Designing a minibinder against an MT-A70 family methyltransferase

A phenylalanine sat beside a leucine in a loop near the start of our target, an MT-A70 family methyltransferase from Rhodospirillales. The wider site was mostly loops, mixing aromatic rings, prolines and charged side chains.

The target sequence was: MTLAPAVDLFGQPLPAAPVPRRKRPLAPPPPRVPGGYGCLLLDLPWQFALRSEEGEEKAPQAHYDCWTTEELATVWKEHLGIDWLTAPDCGAVFWATFPMLPDALEVIEAWGFAYSTGGSWFKQTKHGKAAFGPGYRLRTAAEPFLVATRGNPPLKARNVRNAIAAATRGHSRKPDQIYAVCEALFEGPYLEICARQAAPGWDAWGDEVGLFEWEE

The 70-residue minibinder began as: QEIDLTPEEEEAMWEALALAISNLAAARGRSLYESTMEDVTDEALELYREGKTIAEIKEWVERFLDRRFQ

A model of the two together, with the target as the first chain:
Amino acid sequence: MTLAPAVDLFGQPLPAAPVPRRKRPLAPPPPRVPGGYGCLLLDLPWQFALRSEEGEEKAPQAHYDCWTTEELATVWKEHLGIDWLTAPDCGAVFWATFPMLPDALEVIEAWGFAYSTGGSWFKQTKHGKAAFGPGYRLRTAAEPFLVATRGNPPLKARNVRNAIAAATRGHSRKPDQIYAVCEALFEGPYLEICARQAAPGWDAWGDEVGLFEWEE
Amino acid sequence: QEIDLTPEEEEAMWEALALAISNLAAARGRSLYESTMEDVTDEALELYREGKTIAEIKEWVERFLDRRFQ
């Protein structure tokens, strides 16, 4: 008598134990620009446990194709050449999640940036109501972004608000309003790290550039 | 026809989809950012709520994973 092998929802065999996937090599570092970048925008690929957090690791992607806080703080800093990549006076905007906020602050500090302030994306449905996303204690309707600086970049404007209200676009795609926020806060040149689209006026680096098309 | 899920059912379905999508990506040798894998799982759950079959969702995920990027 033979038991059928356990399968996932798509009919694929389940592994007998979690198997860590190999991290793919990082893309070649971005080319340096004269004087360095004046502003970075980042959505870093943290290692993230699925919603079954406490003692129930159920999905292998928590251990696959993502990076620990230590690796982001060290390996990525060296690979990107953050000290060479950035102008002496440089701003950065880091997308984060609330559960990973302490980790995001750790990476900011490790990269030599000083945390300044932060804001939030108030996530809306296509009908303008608050999103109802995932979460253990609170259901997600907002995502934070953190503003940090190296050196003393000039203050361009005193009227930038720390909130973006924008609809989700069927996926966890970040609102394009963030580019205008960055441009209002900091001088260029502008670089998006882990970009999934090529925004006008921004250099884009990452393995997934072109996943989304820029919308007018 | 839309499917109405309790919060517990929604979370269980999300986790089941996440696992299946992760396994499918691994089988195809695809490496994607975690945020992208979460986006795909969120969309797969929405397709399920809209009444798509598991087979239709798998085909959608396969087409997504077959995309080429720069």
């Amino acid at each position: 008598m033979t038991l059928a092998p356990a399968v996932d929802l798509f009919g694929q065999p389940l592994p007998a134990a979690p198997v860590p996937r190999r991290k793919r090599p990082l893309a070649p570092p971005p080319p340096r620009v004269p004087g360095g970048y004046g502003c970075l925008l980042l959505d870093l690929p943290w290692q993230f446990a699925l919603r079954s957090e406490e003692g129930e690791e159920k999905a292998p992607q928590a251990h696959y194709d993502c990076w620990t806080t230590e690796e982001l703080a060290t390996v990525w800093k060296e690979h990107l050449g953050i000290d060479w990549l950035t102008a002496p006076d440089c701003g950065a905007v880091f997308w984060a999640t609330f559960p990973m906020l302490p980790d995001a602050l750790e990476v900011i500090e490790a990269w030599g940036f000083a945390y300044s302030t932060g804001g939030s994306w108030f996530k809306q449905t296509k009908h303008g109501k608050a999103a109802f996303g995932p979460g253990y204690r609170l259901r997600t309707a907002a995502e934070p972004f953190l503003v940090a600086t190296r050196g003393n970049p000039p203050l361009k404007a005193r009227n930038v608000r720390n909130a973006i209200a924008a609809a989700t676009r069927g996926h966890s795609r970040k609102p394009d309003q963030i580019y205008a926020v960055c441009e209002a806060l900091f001088e260029g040149p502008y670089l998006e790290i882990c970009a999934r689209q090529a925004a006008p006026g921004w250099d884009a680096w990452g393995d997934e550039v072109g996943l989304f098309e820029w919308e007018e | 026809q839309e499917i109405d899920l309790t919060p517990e059912e929604e979370e269980a379905m999300w986790e089941a989809l996440a696992l299946a999508i992760s396994n499918l990506a691994a089988a195809r040798g695809r490496s994607l950012y975690e945020s992208t894998m979460e986006d795909v799982t969120d969309e797969a759950l929405e397709l399920y709520r809209e009444g798509k079959t598991i087979a239709e969702i798998k085909e959608w995920v396969e087409r997504f994973l077959d995309r080429r990027f720069q």

All structures and binding effects here were computed, and only experiments could confirm them. We compared each design with its parent, the best design up to that point.

The first design, Ala18→Val in the binder's first helix, was predicted to be neutral. Neither it nor the starting design could be placed reliably on the target, and alanine stayed.

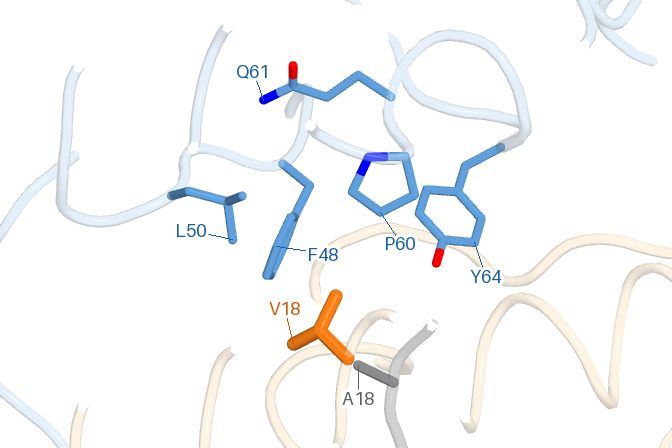
Ala18→Val near target Phe48, Leu50 and Pro60, with the old side chain gray, the new one orange and target residues blue. Throughout, dashed lines are the polar contacts of just the one model drawn; a bond that most other predictions lack is treated as absent in the text.

Glu15→Arg/Ala26→Pro, in the same helix, was also predicted to be neutral. With the binding mode still undefined, there were no contacts to interpret, and the parent stood.

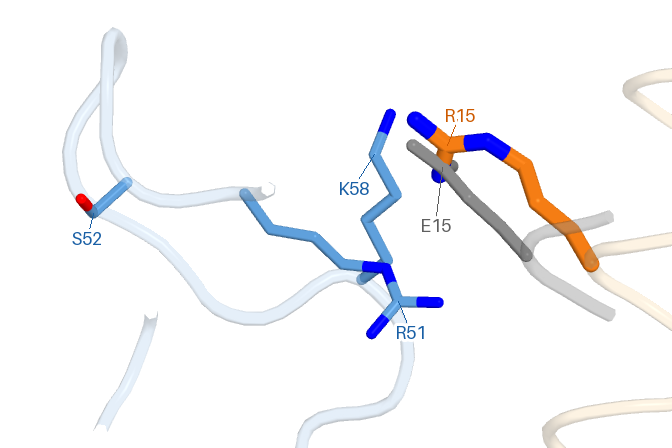
Glu15→Arg near target Arg51, Ser52 and Lys58.

Ala16→Lys/Ser22→Met/Glu34→Ser was predicted to be beneficial and became the parent. A defined complex emerged. In the first helix, Lys16 lay against target Leu9, while Met22 nestled among target Phe48, Leu50, Ala59, Pro60 and Tyr64. In the second, Ser34 hydrogen-bonded to the backbone of target Pro45 and Trp46. Flexible methionine plausibly suited that nonpolar patch, and small serine the close approach, but their effects could not be separated.

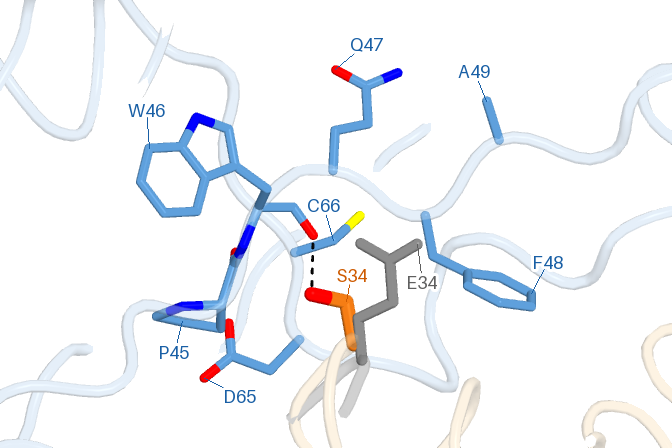
Glu34→Ser near target Pro45, Trp46, Phe48 and Cys66.

Glu10→Asn/Leu32→Asp/Ser34→Thr was predicted to be deleterious and was dropped. In the parent, Glu10 formed a salt bridge with target Arg139, and loop residue Leu32 shared a backbone hydrogen bond with target Asp65. The variant had no reliable placement, perhaps because it lost that bridge, brought two acids together or crowded position 34.

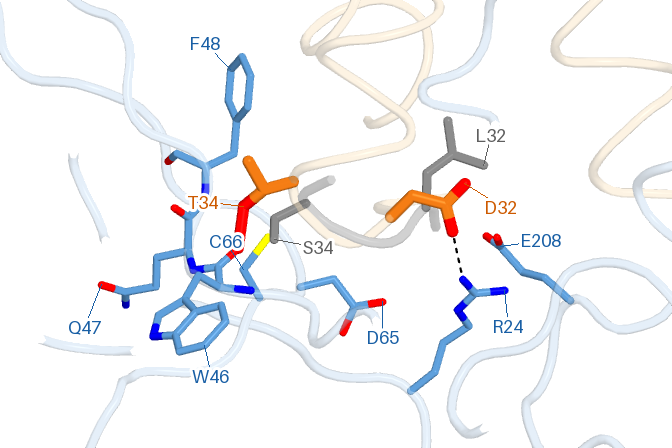
Ser34→Thr/Leu32→Asp near target Trp46, Phe48 and Asp65.

Next, Ala20→Lys/Ile57→Glu was predicted to be strongly deleterious. Binder Ala20 had fitted against target Asp8, Leu9 and Phe10, and Ile57 had met the same phenylalanine from the third helix. Charges around that ring were probably costly, and this discarded design had no clear binding mode.

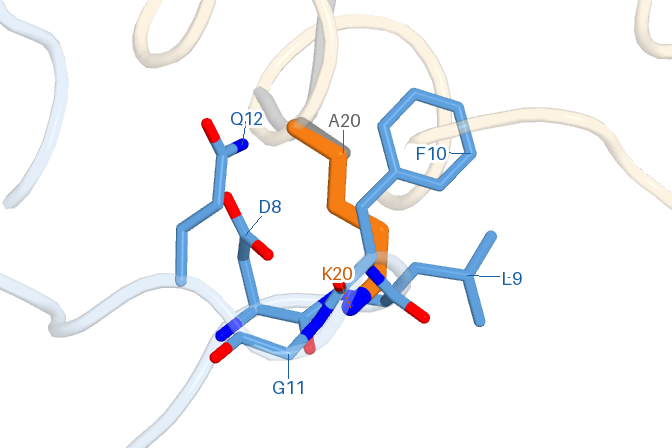
Ala20→Lys, overlaid on the parent's pose, near target Asp8, Leu9 and Phe10.

Ser34→Ala was predicted to be neutral. Alanine still touched target Phe48 and bonded to Trp46 through its backbone, although binder Glu15 lost a hydrogen bond to target Arg51. The hydroxyl therefore seemed dispensable, but the parent kept its serine.

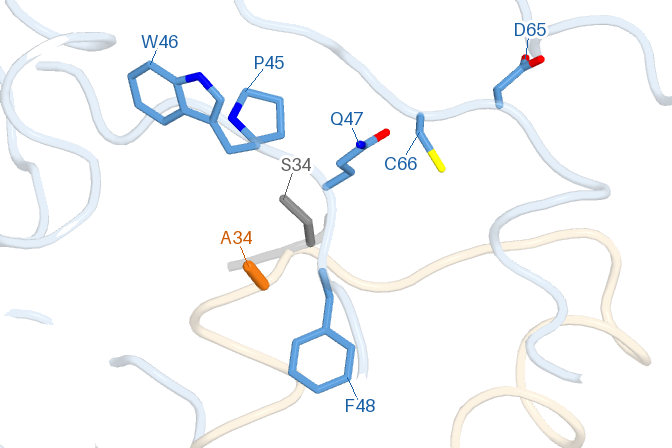
Ser34→Ala near target Pro45, Trp46 and Phe48.

Glu15→Asn/Phe64→Gln was predicted to be deleterious and was set aside. Binder Glu15 had hydrogen-bonded to target Arg51 and Ser52, while Phe64, in the third helix, had rested on target His171 and Leu211. Shortening the first or making the second polar could explain why the complex became uncertain.

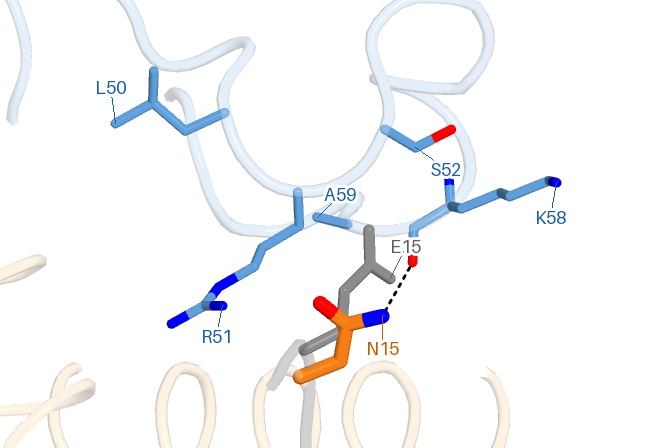
Glu15→Asn near target Leu50, Arg51 and Ser52.

Trp14→Phe/Gln70→Glu was predicted to be beneficial, and both mutations were carried forward. In the first helix, tryptophan had contacted target Phe48, whereas phenylalanine lay against Arg51, a side chain that pairs well with aromatic rings. Binder Ser35 also gained a hydrogen bond to target Ser172. The binder's terminal Glu70 made no lasting contact, so position 14 was the likelier, though unproven, cause.

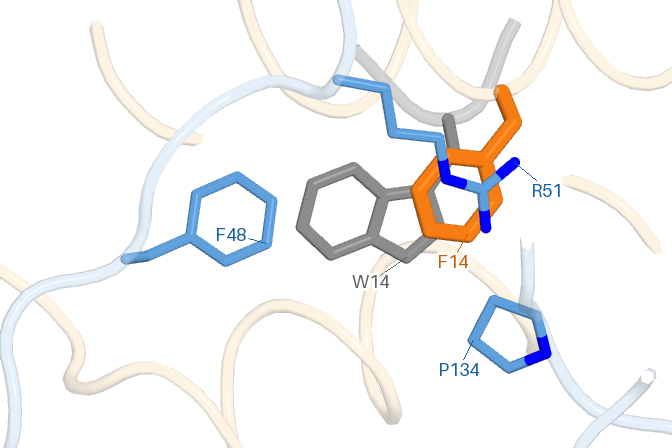
Trp14→Phe near target Phe48, Arg51 and Pro134.

Phe14→Leu/Tyr33→Phe was predicted to be strongly deleterious and went no further. It removed the ring beside target Arg51 and the hydroxyl of a loop tyrosine touching target Pro45, and no dependable complex remained. That tyrosine had shown no hydrogen bond to the target, so the contacts did not fully explain so large a loss.

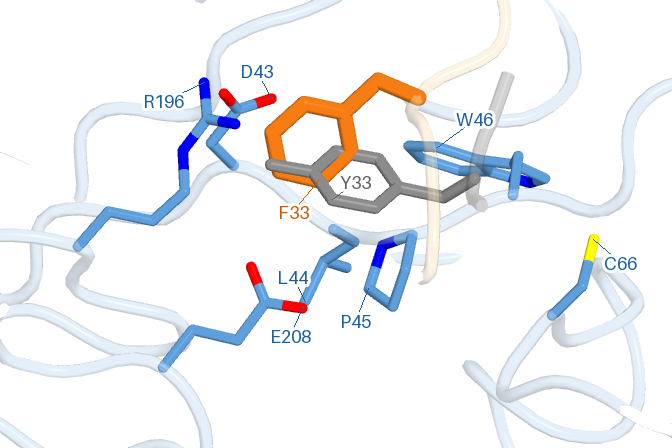
Tyr33→Phe near target Pro45, Arg196 and Glu208.

In the first helix, Glu10→Ile/Leu17→Asn/Leu24→Lys was predicted to be strongly deleterious. Glu10 had no stable partner in this parent, but Leu17 covered target Leu9 and Phe10, and Leu24 met target Phe10 and Gln12. Polar replacements presumably spoiled that hydrophobic cluster; the design could not be placed and was discarded.

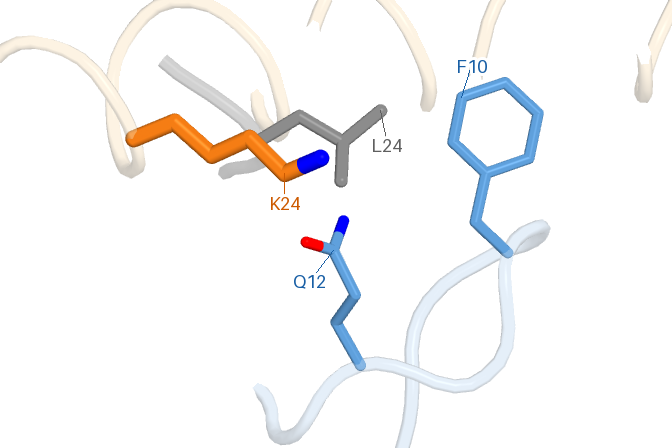
Leu24→Lys, overlaid on the parent's pose, near target Phe10 and Gln12.

Glu38→Ala, in the second helix, was predicted to be deleterious, so glutamate stayed. It had leaned on target Phe48, whereas alanine only grazed Phe48 and Pro134. The lost reach apparently outweighed a new salt bridge between binder Glu11 and target Arg51.

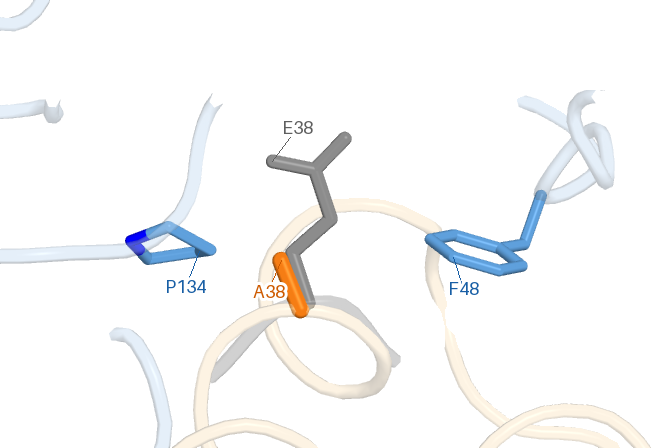
Glu38→Ala near target Phe48 and Pro134.

Thr36→Leu, in the same helix, was predicted to be strongly beneficial and gave us a new parent. Threonine had only brushed target Arg196, while leucine settled against His171 and Ser172, suggesting that a longer nonpolar side chain filled the space better. Elsewhere, binder Glu11 engaged target Arg51 and Tyr136, and binder Tyr33 met Arg196. The gain came despite losing hydrogen bonds to target Ser172 from binder Asp39 and the Ser35 backbone.

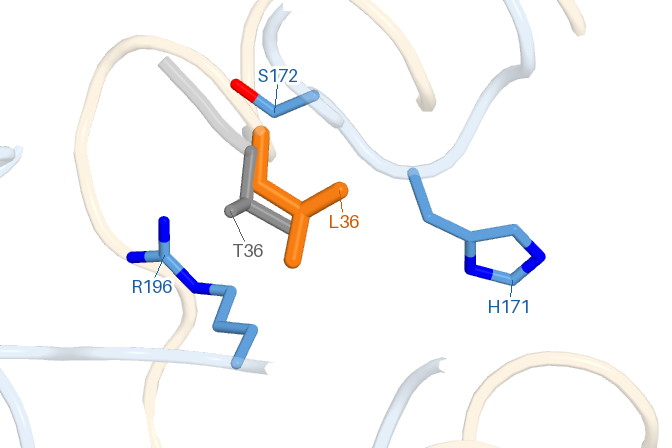
Thr36→Leu near target His171, Ser172 and Arg196.

Ile54→Gly, in the third helix, was predicted to be deleterious and was not kept. Isoleucine had pressed against target Leu9 and Phe10; glycine scarcely reached Phe10, and binder Lys58 lost its hydrogen bond to that residue's backbone. Glycine may also have loosened the helix.

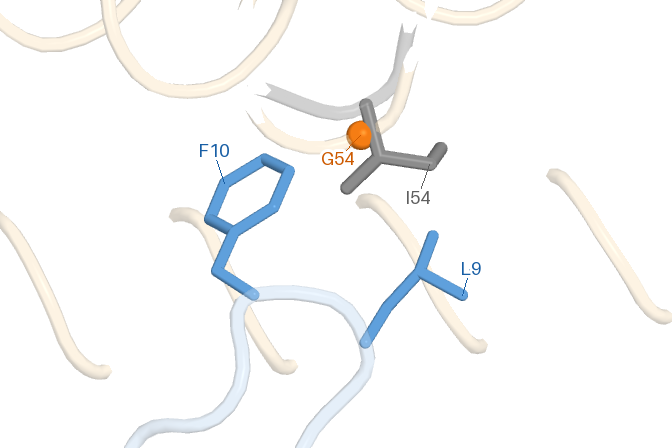
Ile54→Gly near target Leu9 and Phe10.

Glu11→Gln/Phe14→Tyr was predicted to be deleterious, leaving the parent in place. Glutamine kept the contact with target Tyr136 but lost the salt bridge to Arg51, and tyrosine shifted from Arg51 to target Pro134. Binder Glu38 lost its bridge to Arg51 too, so releasing that arginine was the likely cost.

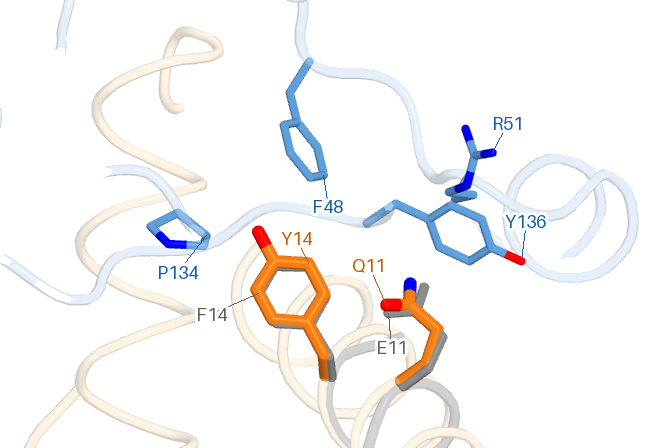
Glu11→Gln/Phe14→Tyr near target Arg51, Pro134 and Tyr136.

Ala18→Gly/Ala26→Trp/Asp42→Ser was predicted to be strongly deleterious. Glycine gave up alanine's contact with target Phe48, and serine, in the second helix, lost the salt bridge to target Arg139. Tryptophan kept target Pro60 and added Pro15, while binder Phe14 slipped off target Arg51. No single mutation could be blamed.

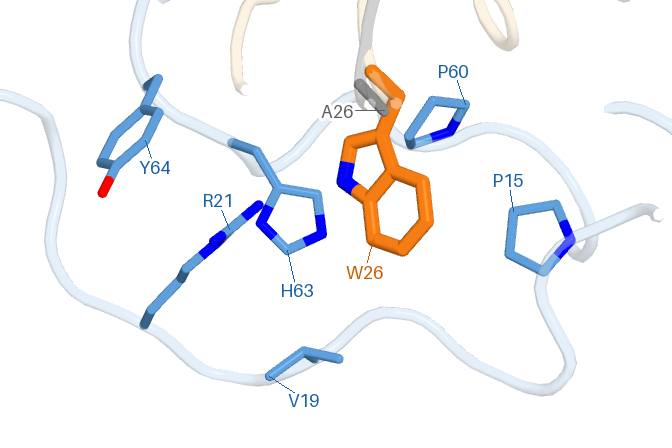
Ala26→Trp near target Pro15, Pro60 and His63.

The best design overall thus carried Trp14→Phe/Ala16→Lys/Ser22→Met/Glu34→Ser/Thr36→Leu/Gln70→Glu. Together these were predicted to be strongly beneficial relative to the start, with a confidently modelled interface.

Its sequence was: QEIDLTPEEEEAMFEKLALAIMNLAAARGRSLYSSLMEDVTDEALELYREGKTIAEIKEWVERFLDRRFE

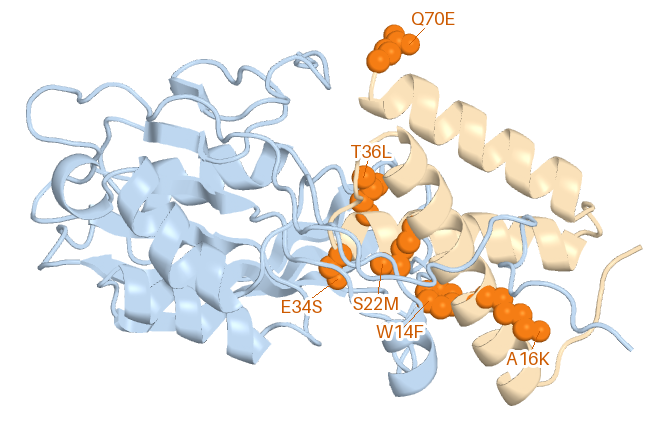
The final complex, with the target pale blue, the binder pale orange and side chains changed from the start as orange spheres.

So what did this target want? The predictions favored a nonpolar cradle for target Leu9 and Phe10, built from binder Leu17, Ala20, Leu24, Ile54 and Ile57. Around target Phe48, they favored binder Ala18, Met22, a long Glu38 and a small serine or alanine at 34. Target Arg51 was best served by binder Phe14 with glutamates at 11, 15 and 38, and target Arg139 by acids at 10 and 42. Leucine at 36, joining binder Phe64 against target His171, gave the clearest single gain; most other preferences rested on combined mutations. The predictions argued against charged or polar replacements in the cradle, glycine at helical contact positions, and removing the acids that faced the target's arginines.